# Substitutions in an antibody Fv modelled against plasmid stabilization protein

Target, plasmid stabilization protein: MGVLIQEAASFRLDEIYRYTRDTWGDDQAEKYITGLWIEMQGASSRPVPAEFGVNGYFFRYQSHFVYWRRLSSGDIGIVTILHQRMHQIAQLKDEFGD

Starting Fv, with heavy chain (HC) and light chain (LC) each numbered sequentially: VH: EVQLVQSGAEVKKPGSSVKVSCKASGGSFSNSIISWVRQAPGQGLEWMGVIIPAYRKTNYAQKFQGRVTITADESTSTAYMELSSLRSEDTAVYYCAREQLGPGPGDSWGQGTLVTVSS VL: NFMLTQPHSVSESPGKTVTISCTRSSGSIGIVAVQWYQQRPGSAPTTVIYEDTKRPSGVPDRFSGSIDSSSNSASLTISGLKTEDEADYYCQSLSLYSADTVFGGGTKLTVL

Predicted complex (target, then binder):
Amino acid sequence: MGVLIQEAASFRLDEIYRYTRDTWGDDQAEKYITGLWIEMQGASSRPVPAEFGVNGYFFRYQSHFVYWRRLSSGDIGIVTILHQRMHQIAQLKDEFGD
Amino acid sequence: EVQLVQSGAEVKKPGSSVKVSCKASGGSFSNSIISWVRQAPGQGLEWMGVIIPAYRKTNYAQKFQGRVTITADESTSTAYMELSSLRSEDTAVYYCAREQLGPGPGDSWGQGTLVTVSS
Amino acid sequence: NFMLTQPHSVSESPGKTVTISCTRSSGSIGIVAVQWYQQRPGSAPTTVIYEDTKRPSGVPDRFSGSIDSSSNSASLTISGLKTEDEADYYCQSLSLYSADTVFGGGTKLTVL
Repeated sequence: MGVLIQEAASFRLDEIYRYTRDTWGDDQAEKYITGLWIEMQGASSRPVPAEFGVNGYFFRYQSHFVYWRRLSSGDIGIVTILHQRMHQIAQLKDEFGD
Repeated sequence: EVQLVQSGAEVKKPGSSVKVSCKASGGSFSNSIISWVRQAPGQGLEWMGVIIPAYRKTNYAQKFQGRVTITADESTSTAYMELSSLRSEDTAVYYCAREQLGPGPGDSWGQGTLVTVSS
Repeated sequence: NFMLTQPHSVSESPGKTVTISCTRSSGSIGIVAVQWYQQRPGSAPTTVIYEDTKRPSGVPDRFSGSIDSSSNSASLTISGLKTEDEADYYCQSLSLYSADTVFGGGTKLTVL
């Protein structure tokens, strides 16, 4: 079972890296992105359903929510990553949109 | 280290508007999340809304929807909160608070701006 | 939305330990991050705990945060109380999905 980073999530990871680096430096940015990646590997063991009309799950890592779904291949697809202060609903409709 | 400096105290009449500024220095404004929180005399903290300048997104507390406008000017590293149709119960200290888009604590709060609404 | 309920006041002697509770009325505590703020009289609030348990730089390690799923609450614990800890303390969390900010009602800590 693999973890696949979808386009919106890949864009968000780049943003999170840049913002963390600009505030805390490269070492903290690498640590944060590595932590996110590690937590993504275990996402399917503790699924928490996203209950806002999206077909998916989420978990929190520090300041961010990671939204994911099961793919038909059996892999985990990371759909998007949103900062906890962002209005989640509008963004989820856009990024989970078929 | 980001510091937030707010505009000075104001005395306003009922029915008027007030616009409070919050200037950030010592950090990147583009990475900021700026919240506005008020505190009436002897009362607790009350959230009014938030702006994320990098995404040009705002979110307002339902209580203030229609009366509050939060804006930001990236060129001056300044956020603004405007509250219209002022009433006596709007007498409070108005704070701005900044967090960064990356991980970490809320970095700082402004010093507060006393707005007094009286005839 | 939900409420965060704190005791109105707590008191304890210097050198002792105090715990301030913050109970969430709906939705599970700890799914959305919990912050704690200290506000001394006449001053702006300052962050003493963020992301449930973390301390900002400069906050003494005698301040700690915790989450208790069984009571659906967060706690701020202050050990080795000092007179300078006398302040109002607020917990804060967010509505899931809408990200509306909710503060607890605040707790006045008196150090006798």

All structures and binding outcomes described here are computational predictions, not measurements.

## Step 1. HC p.Gln100Phe

HC Gln100, in CDR-H3, rests against target Thr23, and the substitution exchanges its polar amide for an aromatic ring. The variant ranks better than the starting design and is carried forward. Phenylalanine touches the same threonine without gaining a partner at this stage, so the benefit probably comes from a broader nonpolar surface against this target helix.

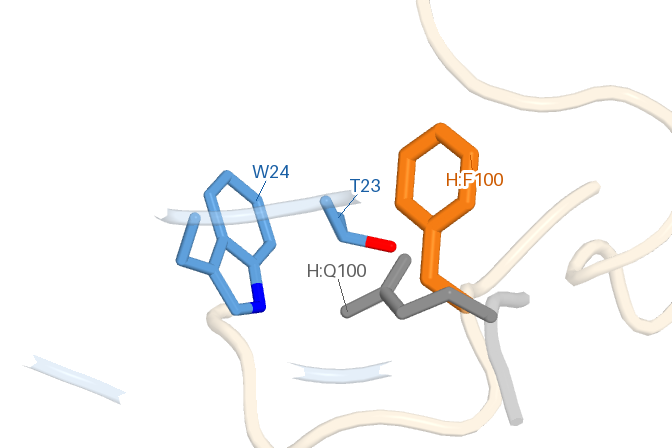
HC p.Gln100Phe beside target Thr23 and Trp24, with the old side chain in gray, the new one in orange and target residues in blue. Here and below, any dashes link polar atoms that lie close in one sampled model; the text follows the consensus of the predictions, so the two can differ.

## Step 2. LC p.Ser28Trp

A bulky tryptophan replaces LC Ser28, a CDR-L1 residue with no persistent target contact. The change is predicted to be harmful, and serine stays. Tryptophan also finds no lasting partner, while backbone hydrogen bonds from LC Ile31 to target Arg60 and from HC Leu101 to target His83 disappear. The large ring may disturb the loop's placement without offering anything in return.

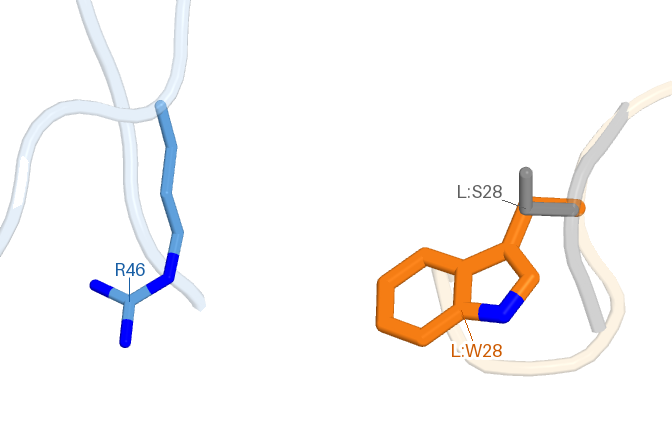
LC p.Ser28Trp, shown with target Arg46.

## Step 3. HC p.Leu101Thr

HC Leu101 in CDR-H3 lies against target Tyr19 and His83, and its backbone hydrogen-bonds to the latter. With the shorter, more polar threonine here, the design ranks far worse than the best design so far and is dropped.

Threonine makes only a backbone hydrogen bond to target His64. HC Phe100 leaves target Thr23 for Tyr19 and His83, and HC Tyr55 loses its packing against target Glu15. Leucine seems to fill a space that threonine cannot, and the loop apparently rearranges without it.

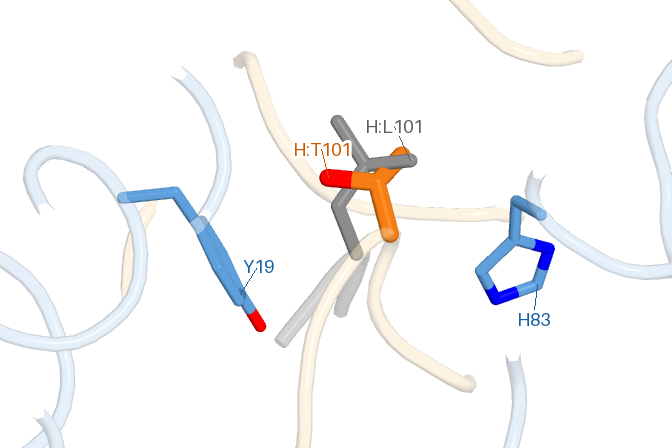
HC p.Leu101Thr, shown with target Tyr19 and His83.

## Step 4. LC p.Val32Leu

In CDR-L1, LC Val32 touches target Phe65, and leucine lengthens the side chain while keeping it aliphatic. This substitution is predicted to be helpful and joins HC Phe100 in the best design so far.

Leucine keeps the contact with target Phe65, which LC Ile31 now shares. Farther away, HC Lys57 meets target Met86 and hydrogen-bonds to Gln88, while LC Leu96 loses target Phe58 and LC Tyr97 gives up contacts with target Glu51 and Gln88. Fuller nonpolar coverage of the phenyl ring is a plausible reason for the gain, although the distant changes may contribute.

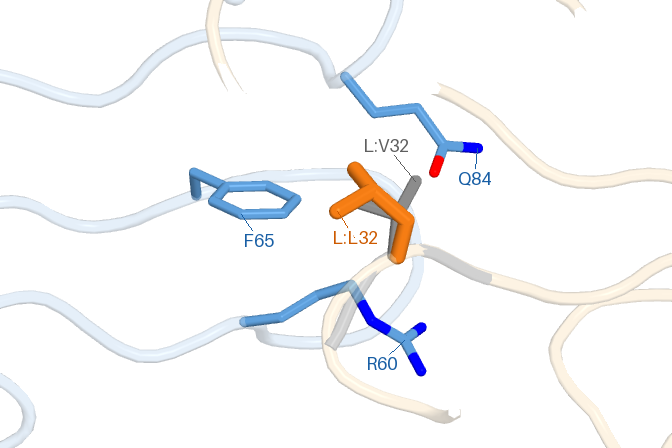
LC p.Val32Leu, shown with target Arg60, Phe65 and Gln84.

## Step 5. HC p.Asn31Thr

HC Asn31 in CDR-H1, which leans on target Tyr19, becomes a β-branched threonine. The result ranks worse, so asparagine is retained. Threonine preserves the tyrosine contact and adds a hydrogen bond to target Thr23. The contacts do not explain the decline, but they show that an added hydrogen bond need not improve a design.

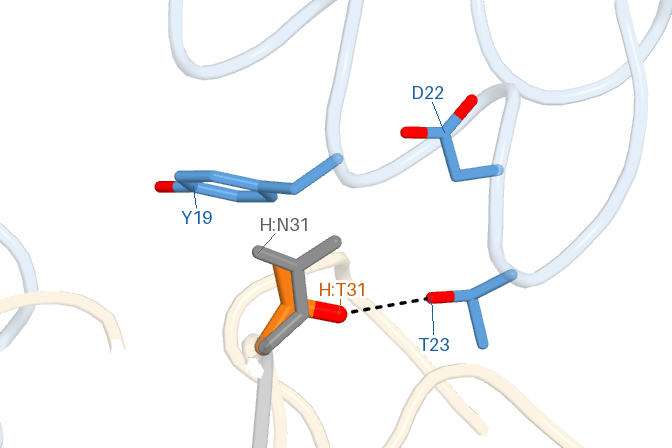
HC p.Asn31Thr, shown with target Tyr19, Asp22 and Thr23.

## Step 6. HC p.Phe100His

In the best design so far, HC Phe100 touches both Thr23 and Trp24 of the target. Exchanging it for the smaller, polar ring of histidine is predicted to be harmful, and phenylalanine remains.

Histidine keeps target Thr23 and forms a backbone hydrogen bond to His83, but it no longer reaches Trp24. Its neighbor HC Leu101 also stops packing against target His83. Since phenylalanine outranks both glutamine and histidine, this site probably favors a sizable hydrophobic surface.

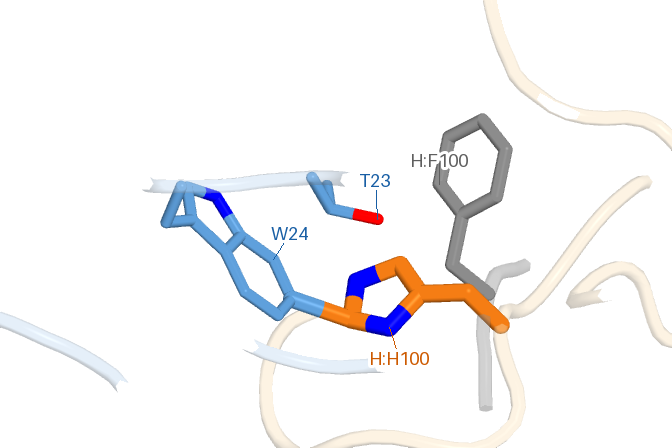
HC p.Phe100His, shown with target Thr23 and Trp24.

## Step 7. LC p.Leu94Pro

Proline is introduced in CDR-L3 at LC Leu94, which sits against target Gln84. The variant ranks far worse and is set aside. Proline has no stable target contact, LC Ser98 loses its backbone hydrogen bond to target Gln88, and LC Ala99 parts from target Arg85. New HC contacts with target Arg85 and Met86 do not compensate. Loss of the leucine's packing is a likely cause, perhaps compounded by proline's restriction of the backbone.

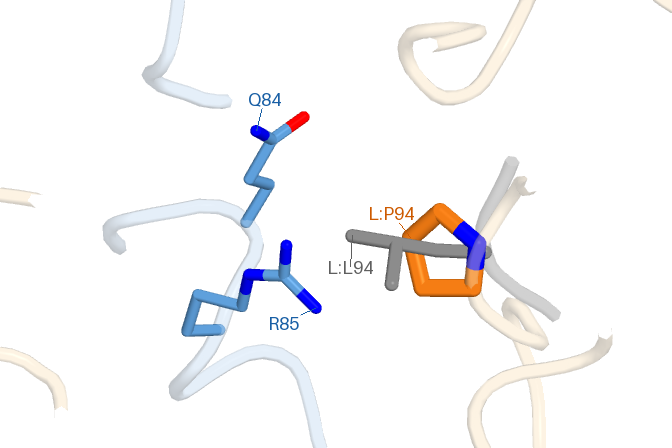
LC p.Leu94Pro, shown with target Gln84 and Arg85.

## Step 8. LC p.Ala99Thr

LC Ala99, also in CDR-L3, touches target Arg85, and threonine adds a hydroxyl and a methyl group to it. The design ranks better and becomes the best design so far.

Threonine hydrogen-bonds to the backbone of target Arg85 and to Gln88, and fits against Arg85, His87 and Gln88. Elsewhere, HC Gly102 gains a backbone hydrogen bond to target Trp24 and LC Leu96 regains target Phe58, although bonds from LC Gly30 to target Arg60 and from LC Lys54 to target Gln62 lapse. A compact side chain that can both pack and hydrogen-bond appears well suited to this polar target loop.

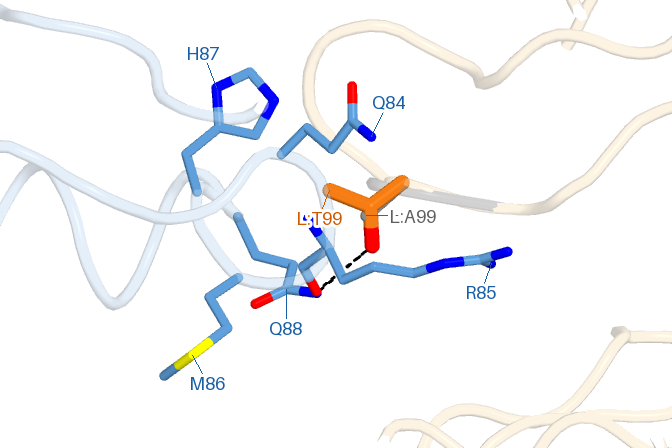
LC p.Ala99Thr, shown with target Gln84, Arg85, Met86, His87 and Gln88.

## Step 9. HC p.Tyr55His

HC Tyr55 in CDR-H2 hydrogen-bonds to target Glu15 and lies against both Glu15 and Met86. Histidine in its place is predicted to be very harmful and is not adopted. The new ring keeps target Met86 but hydrogen-bonds to Tyr19 instead of Glu15, and HC Lys57 loses its bond to target Gln88. Histidine is probably too short to span the target's helix and loop as tyrosine does.

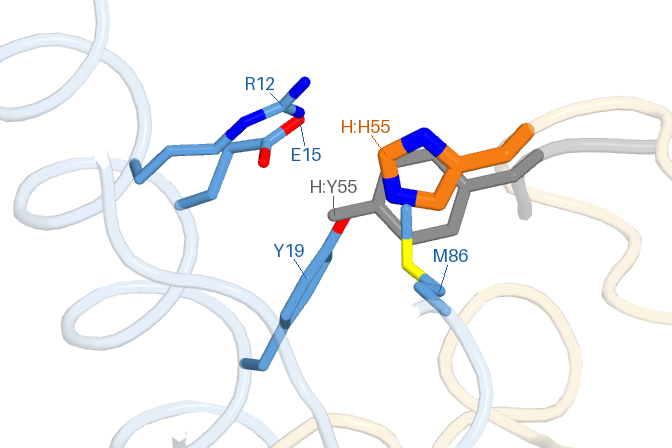
HC p.Tyr55His, shown with target Arg12, Glu15, Tyr19 and Met86.

## Step 10. LC p.Thr101Glu

This substitution places a negative charge in CDR-L3 at LC Thr101, a hydrogen-bond partner of target Arg85. It ranks worse, and threonine is kept.

Glutamate lies against the arginine and forms a salt bridge with it. However, the links from HC Lys57 to target Gln88, HC Gly102 to target Trp24 and LC Leu96 to target Phe58 are lost. Because HC Glu99 already pairs with this arginine, another carboxylate may bring more crowding and desolvation cost than attraction.

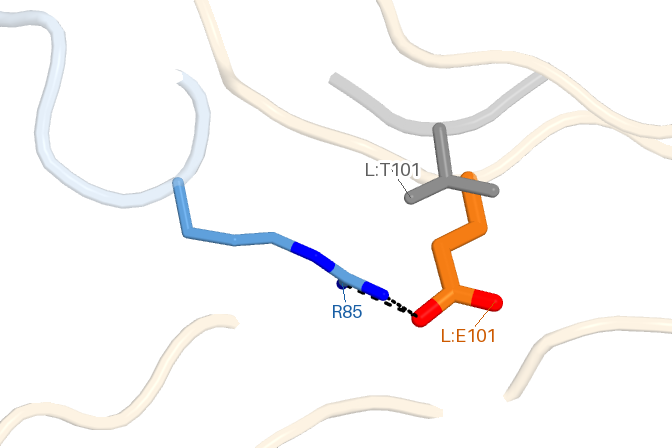
LC p.Thr101Glu, shown with target Arg85.

## Step 11. LC p.Leu94His

LC Leu94, now in contact with target Gln84 and Arg85, is changed to histidine. The design ranks far worse, leaving leucine in place. Histidine touches the arginine but not the glutamine, and the same distant links are lost as in step 10, despite some new backbone hydrogen bonds. Proline and histidine both forfeit this position's contact with target Gln84, which suggests that leucine's aliphatic shape matters even against polar partners.

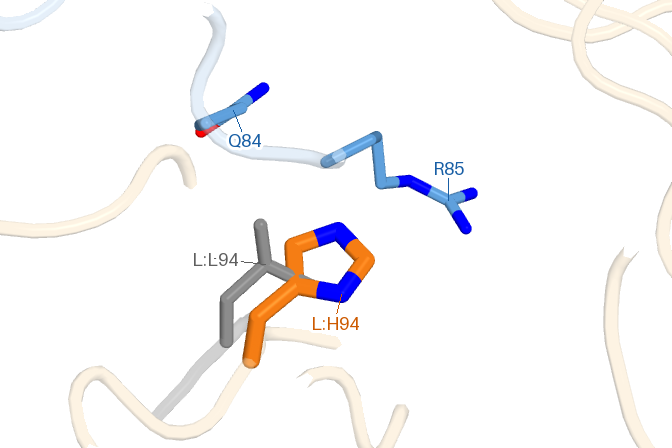
LC p.Leu94His, shown with target Gln84 and Arg85.

## Step 12. HC p.Glu99Asp

HC Glu99 in CDR-H3 forms a salt bridge with target Arg85, and aspartate offers the same charge on a chain shorter by a methylene. The shortening is predicted to be harmful and is not carried forward. Aspartate makes no sustained target contact, most likely because its carboxylate cannot reach the arginine.

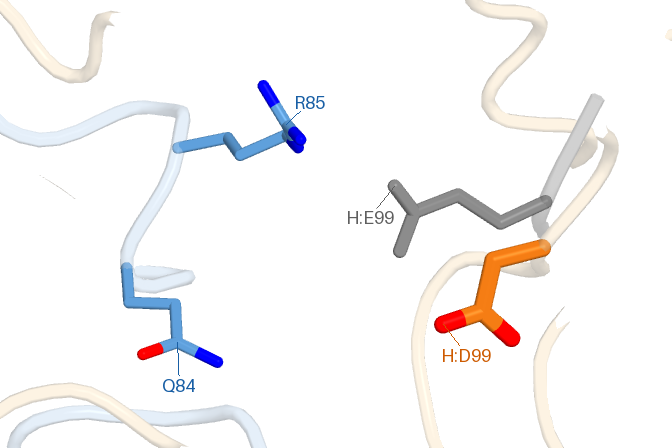
HC p.Glu99Asp, shown with target Gln84 and Arg85.

## Step 13. HC p.Pro105Trp

Tryptophan replaces HC Pro105, whose ring in CDR-H3 rests on target Trp24. The variant ranks worse, and proline stays. Despite its size, the new side chain only grazes target Trp24, and LC Leu96 loses target Phe58. Proline may provide both a close fit to the indole and a loop shape that tryptophan does not maintain.

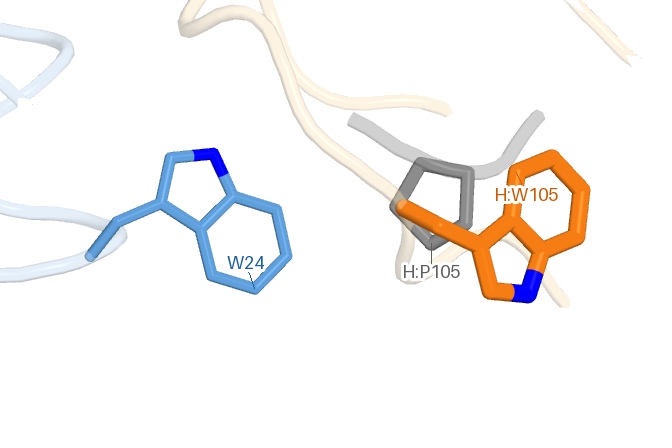
HC p.Pro105Trp, shown with target Trp24.

## Step 14. HC p.Tyr55Val

HC Tyr55, which spans target Glu15 and Met86, is exchanged for the small, nonpolar valine. This change is predicted to be harmful, so tyrosine is retained. Valine touches only target Met86, which HC Lys57 no longer contacts. As with histidine, losing target Glu15 is the likely cost, although the contacts do not clearly explain why valine is penalized less.

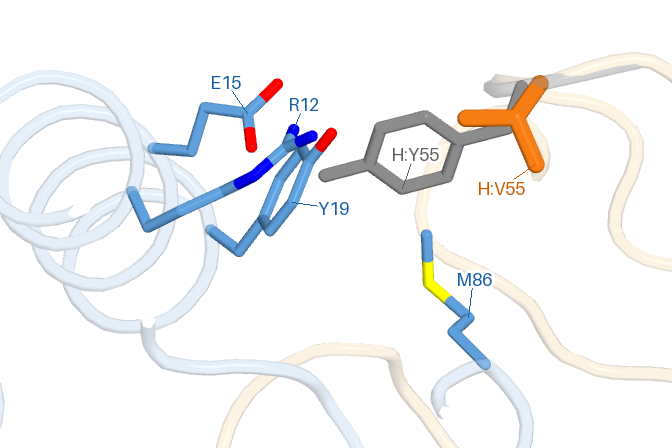
HC p.Tyr55Val, shown with target Arg12, Glu15, Tyr19 and Met86.

## Step 15. LC p.Thr99Glu

LC Thr99 nestles among target Arg85, His87 and Gln88, hydrogen-bonding to the arginine's backbone and to the glutamine. With the longer, charged glutamate here, the design ranks worse and is discarded. Glutamate instead touches target Met86 and bonds to the backbone of His87, while HC Lys57 loses its bond to target Gln88. A carboxylate cannot donate a hydrogen bond as a hydroxyl can, and this, together with the extra length, may account for the decline.

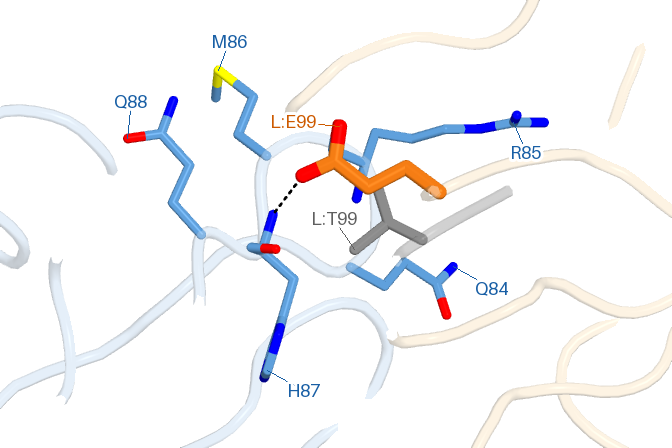
LC p.Thr99Glu, shown with target Gln84, Arg85, Met86, His87 and Gln88.

## Final design

The best design overall carries HC p.Gln100Phe, LC p.Val32Leu and LC p.Ala99Thr. It ranks far better than the starting Fv, and its interface is predicted with confidence.

Final sequence: VH: EVQLVQSGAEVKKPGSSVKVSCKASGGSFSNSIISWVRQAPGQGLEWMGVIIPAYRKTNYAQKFQGRVTITADESTSTAYMELSSLRSEDTAVYYCAREFLGPGPGDSWGQGTLVTVSS VL: NFMLTQPHSVSESPGKTVTISCTRSSGSIGILAVQWYQQRPGSAPTTVIYEDTKRPSGVPDRFSGSIDSSSNSASLTISGLKTEDEADYYCQSLSLYSTDTVFGGGTKLTVL

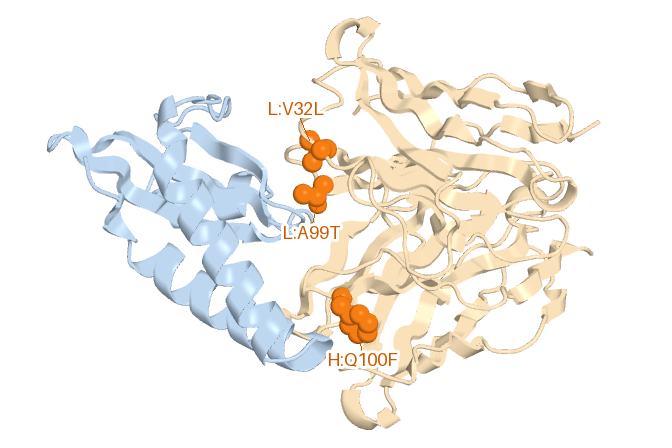
The whole final complex, with the target in pale blue, the Fv in pale orange and the side chains of HC Phe100, LC Leu32 and LC Thr99 as orange spheres.

## What the predictions favor

The modelled interface centers on the target segment from His83 to Gln88, especially Arg85. Here the predictions favor an acid with glutamate's reach at HC 99, small hydroxyl-bearing side chains at LC 99 and LC 101, and an aliphatic leucine at LC 94.

Along the target helix bearing Tyr19, Thr23 and Trp24, they favor closely fitted nonpolar residues: phenylalanine at HC 100, leucine at HC 101 and proline at HC 105. At HC 55, tyrosine supplies a long aromatic side chain that hydrogen-bonds to target Glu15 while touching Met86. Against target Phe65, leucine is preferred to valine at LC 32. The contacts of LC Asp52 with target Arg60 and of LC Tyr97 with target Phe52, Ile89 and Leu92 extend the interface, but their importance is untested.

The largest predicted penalties come from threonine at HC 101, histidine at HC 55, and proline or histidine at LC 94. The predictions also disfavor shortening HC Glu99, adding glutamate at LC 99 or LC 101, and placing tryptophan at LC 28 or HC 105. Overall, they favor modest enlargement of certain side chains that already touch the target, while a new hydrogen bond or salt bridge alone does not ensure a better rank.